Fitting a nanobody to a mosquito peptidoglycan-recognition protein

The surface this nanobody covers is made mostly of loops, with exposed hydrophobic side chains set among charged ones. It belongs to a peptidoglycan-recognition protein from mosquitoes (Culicidae). All structures and binding effects here come from a predictive model, not from experiments.

Target sequence: MPTFGRIFVLVISLHAWTVLSQDSNGCPNIIKRAGWSASKSTNVTYQIKPVQYVVIHHTATQSCNEMPVCKEIVKSIQDQHQKNNQWSDIGYNFLIANGGNAYEGIGWHRVGAHTRGYNVKSIGIAFIGDFTKDLPSAKALRAVHKLLQCGVNMGELDKNYQLYGARQISATASPGKALYNELQEWDHYDSSPVL

Starting nanobody: QVQLVESGGGLVQAGGSLRLSCTASGRTSSLSKMAWFRQAPGKEREFLATVRVSSGNTYYMDSVKGRFTISRDKGKNTVYLQMDSLKPEDTAVYYCTALEKKPPYEMYWGQGTQVTVSS

Backbone model:
Amino acid sequence: MPTFGRIFVLVISLHAWTVLSQDSNGCPNIIKRAGWSASKSTNVTYQIKPVQYVVIHHTATQSCNEMPVCKEIVKSIQDQHQKNNQWSDIGYNFLIANGGNAYEGIGWHRVGAHTRGYNVKSIGIAFIGDFTKDLPSAKALRAVHKLLQCGVNMGELDKNYQLYGARQISATASPGKALYNELQEWDHYDSSPVL
Amino acid sequence: QVQLVESGGGLVQAGGSLRLSCTASGRTSSLSKMAWFRQAPGKEREFLATVRVSSGNTYYMDSVKGRFTISRDKGKNTVYLQMDSLKPEDTAVYYCTALEKKPPYEMYWGQGTQVTVSS
Repeated sequence: MPTFGRIFVLVISLHAWTVLSQDSNGCPNIIKRAGWSASKSTNVTYQIKPVQYVVIHHTATQSCNEMPVCKEIVKSIQDQHQKNNQWSDIGYNFLIANGGNAYEGIGWHRVGAHTRGYNVKSIGIAFIGDFTKDLPSAKALRAVHKLLQCGVNMGELDKNYQLYGARQISATASPGKALYNELQEWDHYDSSPVL
Repeated sequence: QVQLVESGGGLVQAGGSLRLSCTASGRTSSLSKMAWFRQAPGKEREFLATVRVSSGNTYYMDSVKGRFTISRDKGKNTVYLQMDSLKPEDTAVYYCTALEKKPPYEMYWGQGTQVTVSS
């Protein structure tokens, strides 16, 4: 049955294959540290894989859609954490913007400073904005689900990871009431963190 | 408090094998995982493999899957890293680490053991 292959191959050659830039693990678009002009960490602690927990925060800053504005907000958060809190780096592992981009904070491989008592065993993800009254955008919600799934696909997250809002663990309003109500519908949400 | 002591590092030729050991002492009943990392000169410390203490379940990074095997001796609180088909790029200081069961999930590190793979 090779006769169709000769003719079909010739037709395909005329239409040229388009090489699509695609993330093989299904990740959202992630702006790496260099992309938002991150300062270097002053100290590094490393993450044991796979990570068992995810903790969702909000930044309680203004939200953003467009990349230039979002980069400035992420950089400002890093500056605050390093200068005002005297932490080694931005405390979040990742940040999610309403425009649908993710921003690499301290990343998958390093221990963050986002949730006292949970940093060593969790990935901290912050939605950029204040989500007390309103949800993040549909784009942001899709982006976080893609990020979580790609974390599992890459072996960064345990396939049975448990997910919390920060307010379940610490005395904080984070990730804001509206977002916290949304989290409770997520498959990996767990109502009973070990404290 | 938990103390970790690595042993078994040394010089080996490419294609050879080496077995690292890490013995935990102290309050070892509080541990949930033990793991191996490495750090090559000028590079960041890199996670390699972990074993869950309770189940014996293992996980490997793709870069070492099939060549390295993590295992554990329950009776001696010892974890091993069997390294086969060694390459010069495996040259590094190898670190053992352990993780507590409960918050704040204290992490312990060994002193490291040097592995050198010559061509």

Residues are numbered sequentially along each chain, not by an antibody scheme. At the start, the binder's framework and CDRs surround target Y46 and I48, while CDR3 also reaches target G117, Y118, V120 and K121. Each step makes replacements in the working design, the best binder so far, and is judged against it.

1. Q: What does K33->H do in CDR1, where lysine hydrogen-bonds to the backbone of target P50 and rests against target Q52?

A: Predicted affinity increases, and H33 enters the working design. Histidine only grazes target Q52 and K121, and binder R52 loses its salt bridge to target D158, so the contacts leave the gain unexplained.

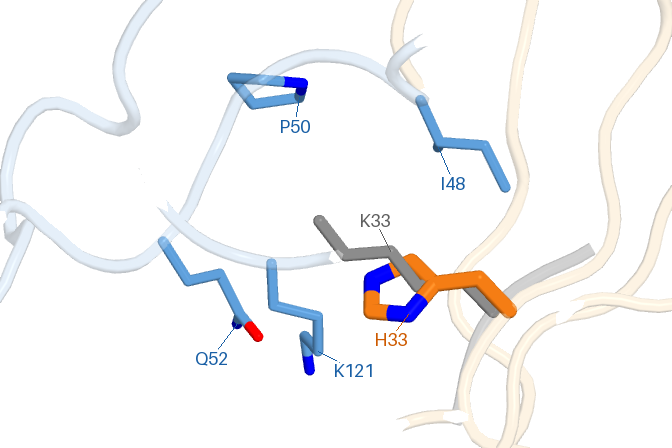
K33->H near target P50, Q52 and K121, with the old side chain gray, the new one orange and target residues blue. Here and below, any dashes link polar atoms that lie close in one sampled model; only those that persist from model to model count as bonds in the text.

2. Q: CDR3's P103 lies against target Y118 and V194. How does P103->I fare?

A: The variant is a much poorer predicted binder and is set aside. Isoleucine touches target L195 instead, and binder P104 leaves target G117. Removing proline's constraint may shift the loop.

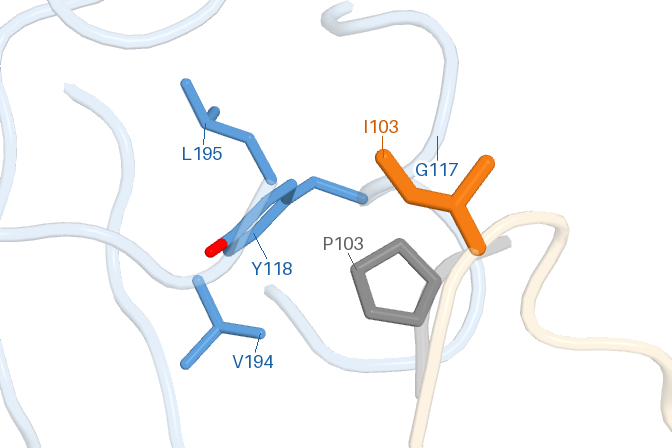
P103->I with target G117, Y118, V194 and L195.

3. Q: What if P103->I comes with Y105->F, at a CDR3 tyrosine that touches target Y53, V120 and K121?

A: The pair is predicted to be beneficial, and both are kept. I103 now covers target Y118, V194 and L195. F105 contacts target Y53, G117, Y118, K121 and V194 and forms a backbone hydrogen bond with G117. Binder S32 and the E100 backbone gain hydrogen bonds to target K121. Only a hydroxyl separates this variant from the previous one, and removing it seems to let the loop settle.

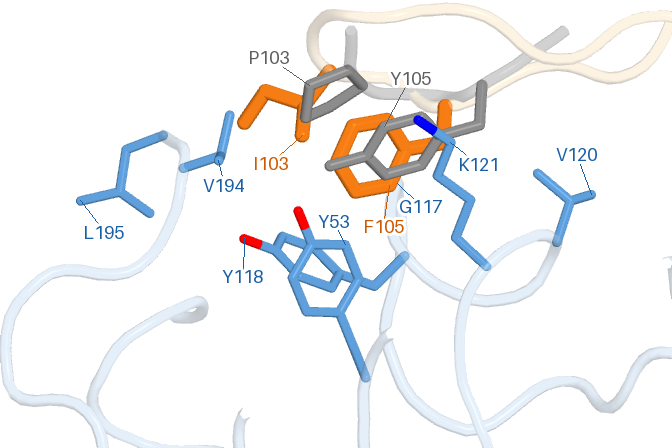
P103->I and Y105->F with target Y53, G117, Y118, K121, V194 and L195.

4. Q: How does F105->T affect the ring's site among target Y53, G117, Y118, K121 and V194?

A: Predicted affinity is lower, so F105 stays. Threonine keeps the backbone bond to G117 and hydrogen-bonds to K121, but it is probably too small to replace the lost packing against the two tyrosines.

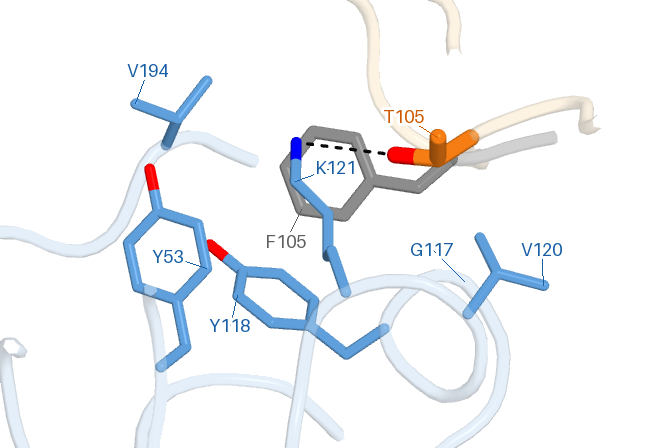
F105->T with target Y53, G117, Y118 and K121.

5. Q: And F105->W, a larger ring in the same site?

A: By the model, this variant is less likely to bind, and it is dropped. Tryptophan reaches both target tyrosines but lacks the backbone bond to G117, while binder S32 and E100 lose their bonds to target K121. Its bulk may displace the loop.

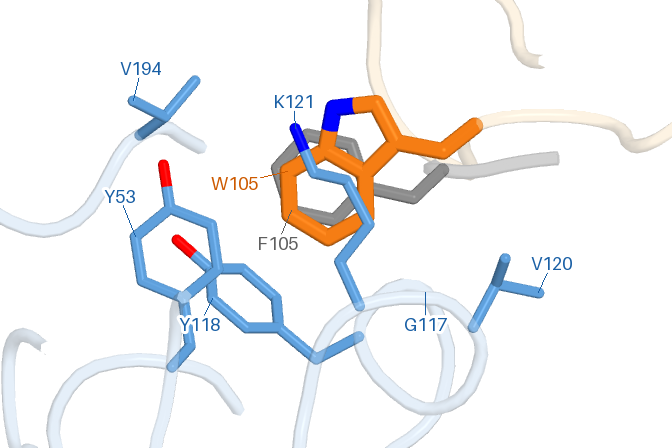
F105->W with target Y53, G117, Y118 and K121.

6. Q: What follows from F105->K, which puts a charge where the ring meets target Y53, Y118 and K121?

A: Predicted affinity decreases sharply, and F105 remains. The model cannot place this binder reliably. Losing the ring and adding a positive charge beside target K121 are plausible causes.

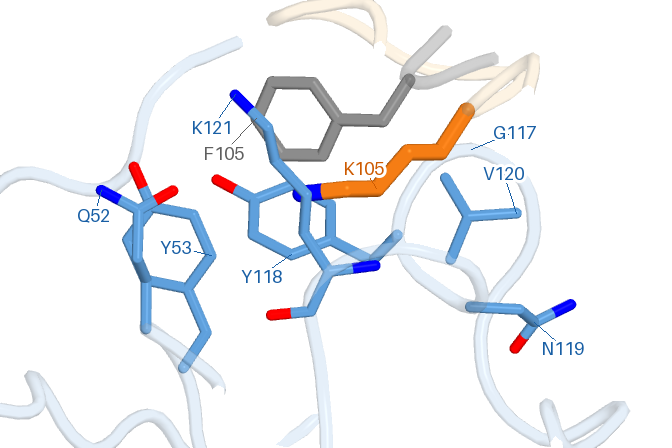
F105->K, laid onto the earlier design's pose, with target Y53, Y118 and K121.

7. Q: S32 in CDR1 hydrogen-bonds to target K121. What is the effect of S32->Y?

A: It is predicted to be strongly deleterious, so serine stays. No dependable binding arrangement emerges, perhaps because a large ring crowds this spot.

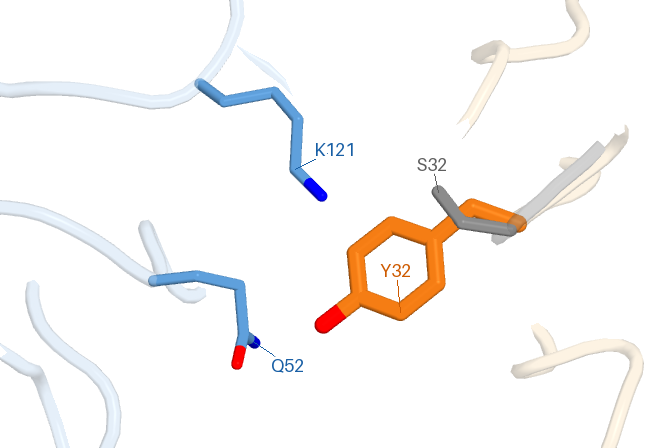
S32->Y with target Q52 and K121.

8. Q: What happens with M107->Q in CDR3, where methionine sits against target I48 and V120?

A: The result is a better predicted binder and becomes the working design. Glutamine gives up I48, retains V120 and hydrogen-bonds to the backbone of target Y46. Similar in length to methionine, it likely gains by offering that backbone a polar partner.

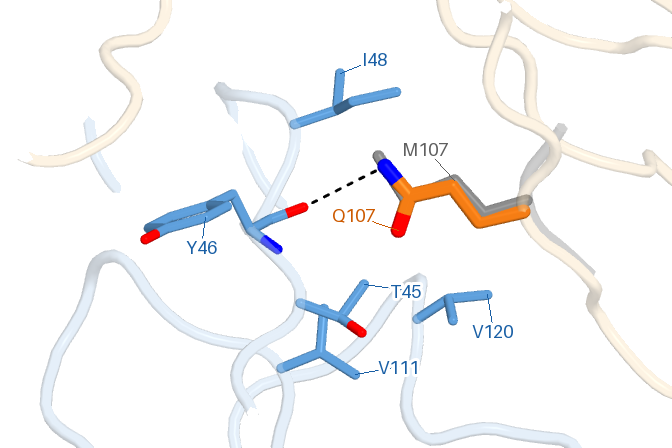
M107->Q with target Y46, I48 and V120.

9. Q: Binder S32 bonds to target K121, and CDR2's Y59 covers target K49, P50 and G155. What do S32->N and Y59->S do together?

A: Predicted affinity is far lower, and neither is kept. N32 merely brushes target Q52 and K121, and S59 hardly reaches P50. Either the missing hydrogen bond or the missing aromatic surface could be responsible.

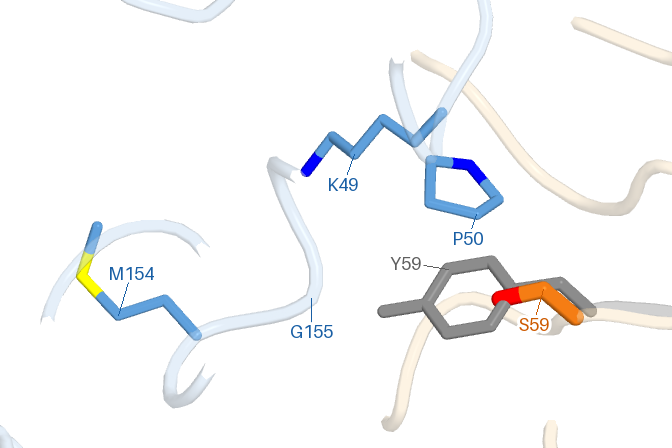
Y59->S with target K49, P50 and G155.

10. Q: Binder H33 now rests on target Q52. How does H33->Y compare?

A: Predicted affinity decreases, and histidine is retained. Tyrosine adds a hydrogen bond to target Q52 and packing against K121, so the contacts do not account for the decline.

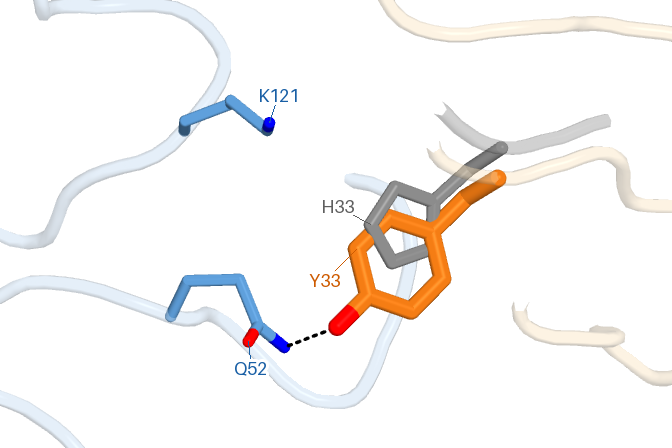
H33->Y with target Q52 and K121.

11. Q: Binder S32 and the backbone of CDR3's E100 both bond to target K121. What comes of S32->R with E100->K?

A: The model makes this variant much less likely to bind, and it is discarded. R32 has only marginal contact with target Q52 and K121, and K100 has no consistent partner. The added positive charge may repel K121, though the two effects cannot be separated.

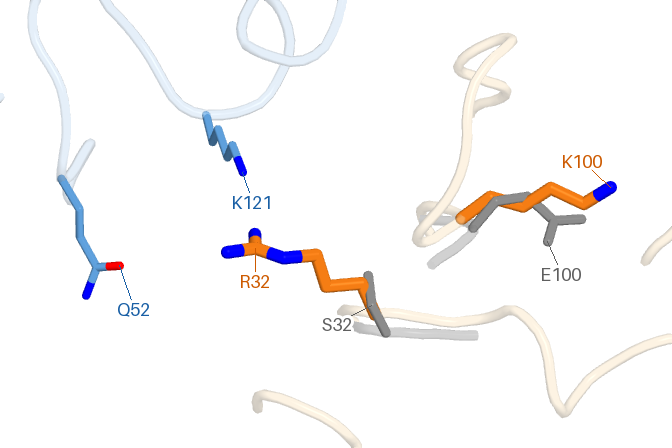
S32->R and E100->K with target Q52 and K121, the old binder laid onto the new pose.

12. Q: What about A35->P, at a CDR1 alanine that touches target I48?

A: This is a far poorer predicted binder, so A35 stays. The model finds no convincing complex. Proline lacks a backbone NH and may distort the strand that faces I48.

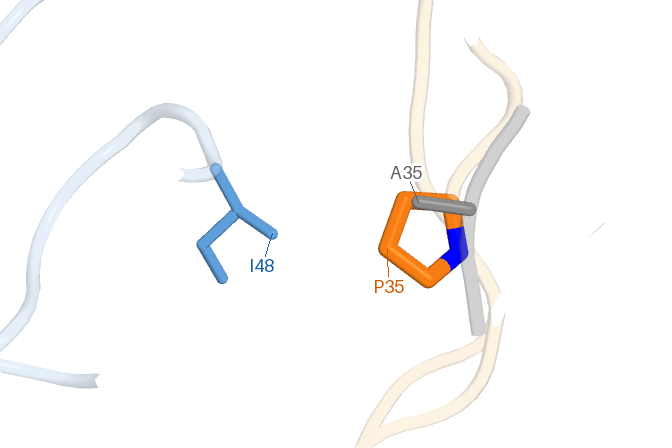
A35->P with target I48.

13. Q: Binder I103 spans target Y118, V194 and L195. What does the reversal I103->P do with F105 present?

A: Predicted affinity is lower, and I103 remains. Proline misses L195, and the backbone bonds from binder F105 to target G117 and from binder E100 to target K121 disappear. Alongside step 2, this suggests that isoleucine's value depends on having phenylalanine at 105.

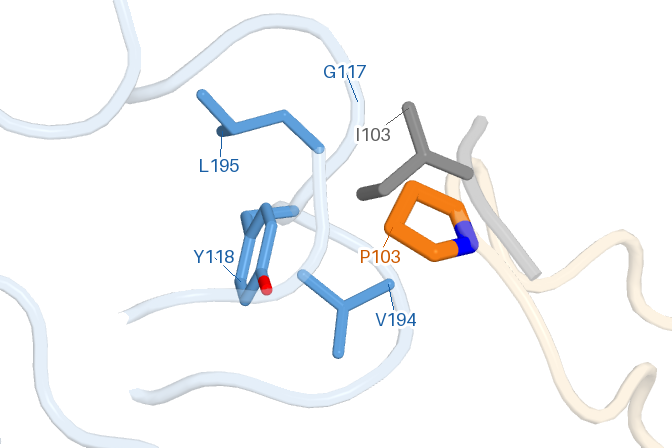
I103->P with target G117, Y118, V194 and L195.

14. Q: How do S32->W and E100->D fare at the two binder positions bonded to target K121?

A: The combination is predicted to be highly deleterious and is not adopted. W32 lies against target Q52, Y53 and K121, but both hydrogen bonds vanish and binder L99 leaves target I48. Tryptophan's size or aspartate's shorter reach may disturb the fit.

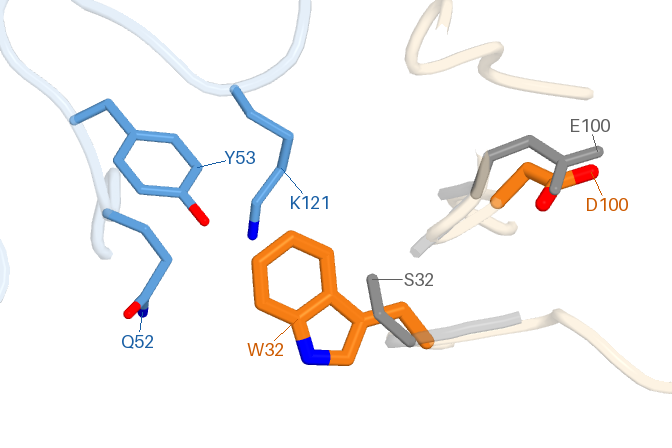
S32->W and E100->D with target Q52, Y53 and K121.

15. Q: CDR2's R52 skims target Q52 and D158, while binder I103 contacts target Y118, V194 and L195. What do R52->Q and I103->E bring?

A: Predicted affinity decreases greatly, leaving the working design unchanged. The new glutamine scarcely touches the target. E103 forms a salt bridge with target R116 and a hydrogen bond to the G117 backbone, but abandons the hydrophobic patch. That trade may be costly, although neither replacement is tested alone.

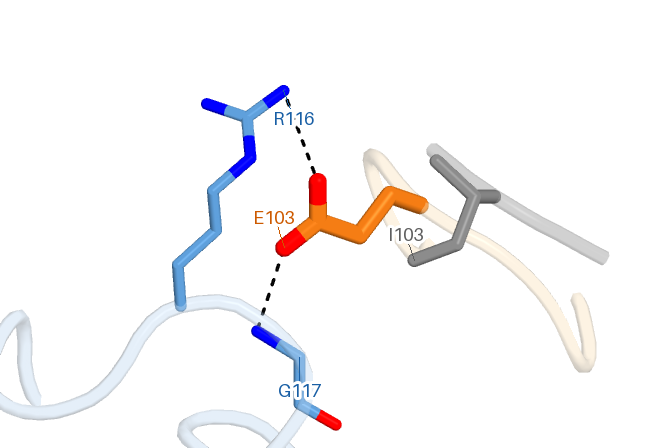
I103->E with target R116 and G117, the old binder laid onto the new pose.

The best design overall comes from step 8 and carries K33->H, P103->I, Y105->F and M107->Q. Its predicted affinity is far higher than the starting nanobody's, and the model is confident of its interface.

Final nanobody: QVQLVESGGGLVQAGGSLRLSCTASGRTSSLSHMAWFRQAPGKEREFLATVRVSSGNTYYMDSVKGRFTISRDKGKNTVYLQMDSLKPEDTAVYYCTALEKKIPFEQYWGQGTQVTVSS

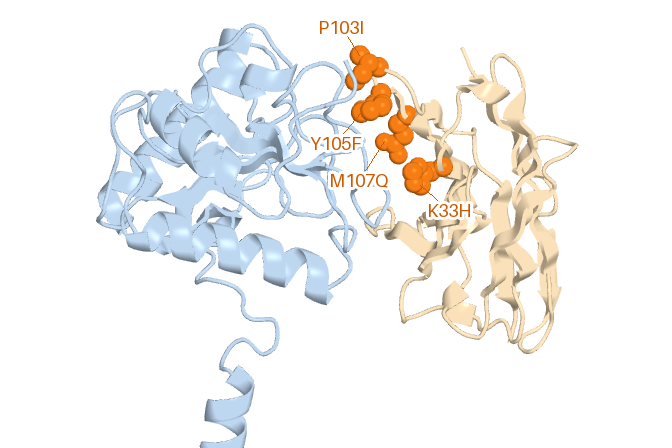
The final complex, with the target pale blue, the binder pale orange and side chains that differ from the start as orange spheres.

What does this target want? In the model, target Y46 and I48 anchor a broad contact with binder A35, F37, R45, F47, T97, L99 and W109, edged by a salt bridge from binder E44 to target R110. Apart from A35, these positions are untested.

The predictions favor phenylalanine at binder 105, against target Y53 and Y118, paired with hydrophobic isoleucine at 103, against target Y118, V194 and L195. They also favor glutamine at 107 to meet the target Y46 backbone, and histidine over lysine or tyrosine at 33. They support keeping small, polar S32 and E100 around target K121, and aromatic Y59 over target P50, though the evidence for the last two comes only from paired replacements. They argue against bulk at 32, proline at 35, a small, oversized or positively charged side chain at 105, and probably positive charge near target K121.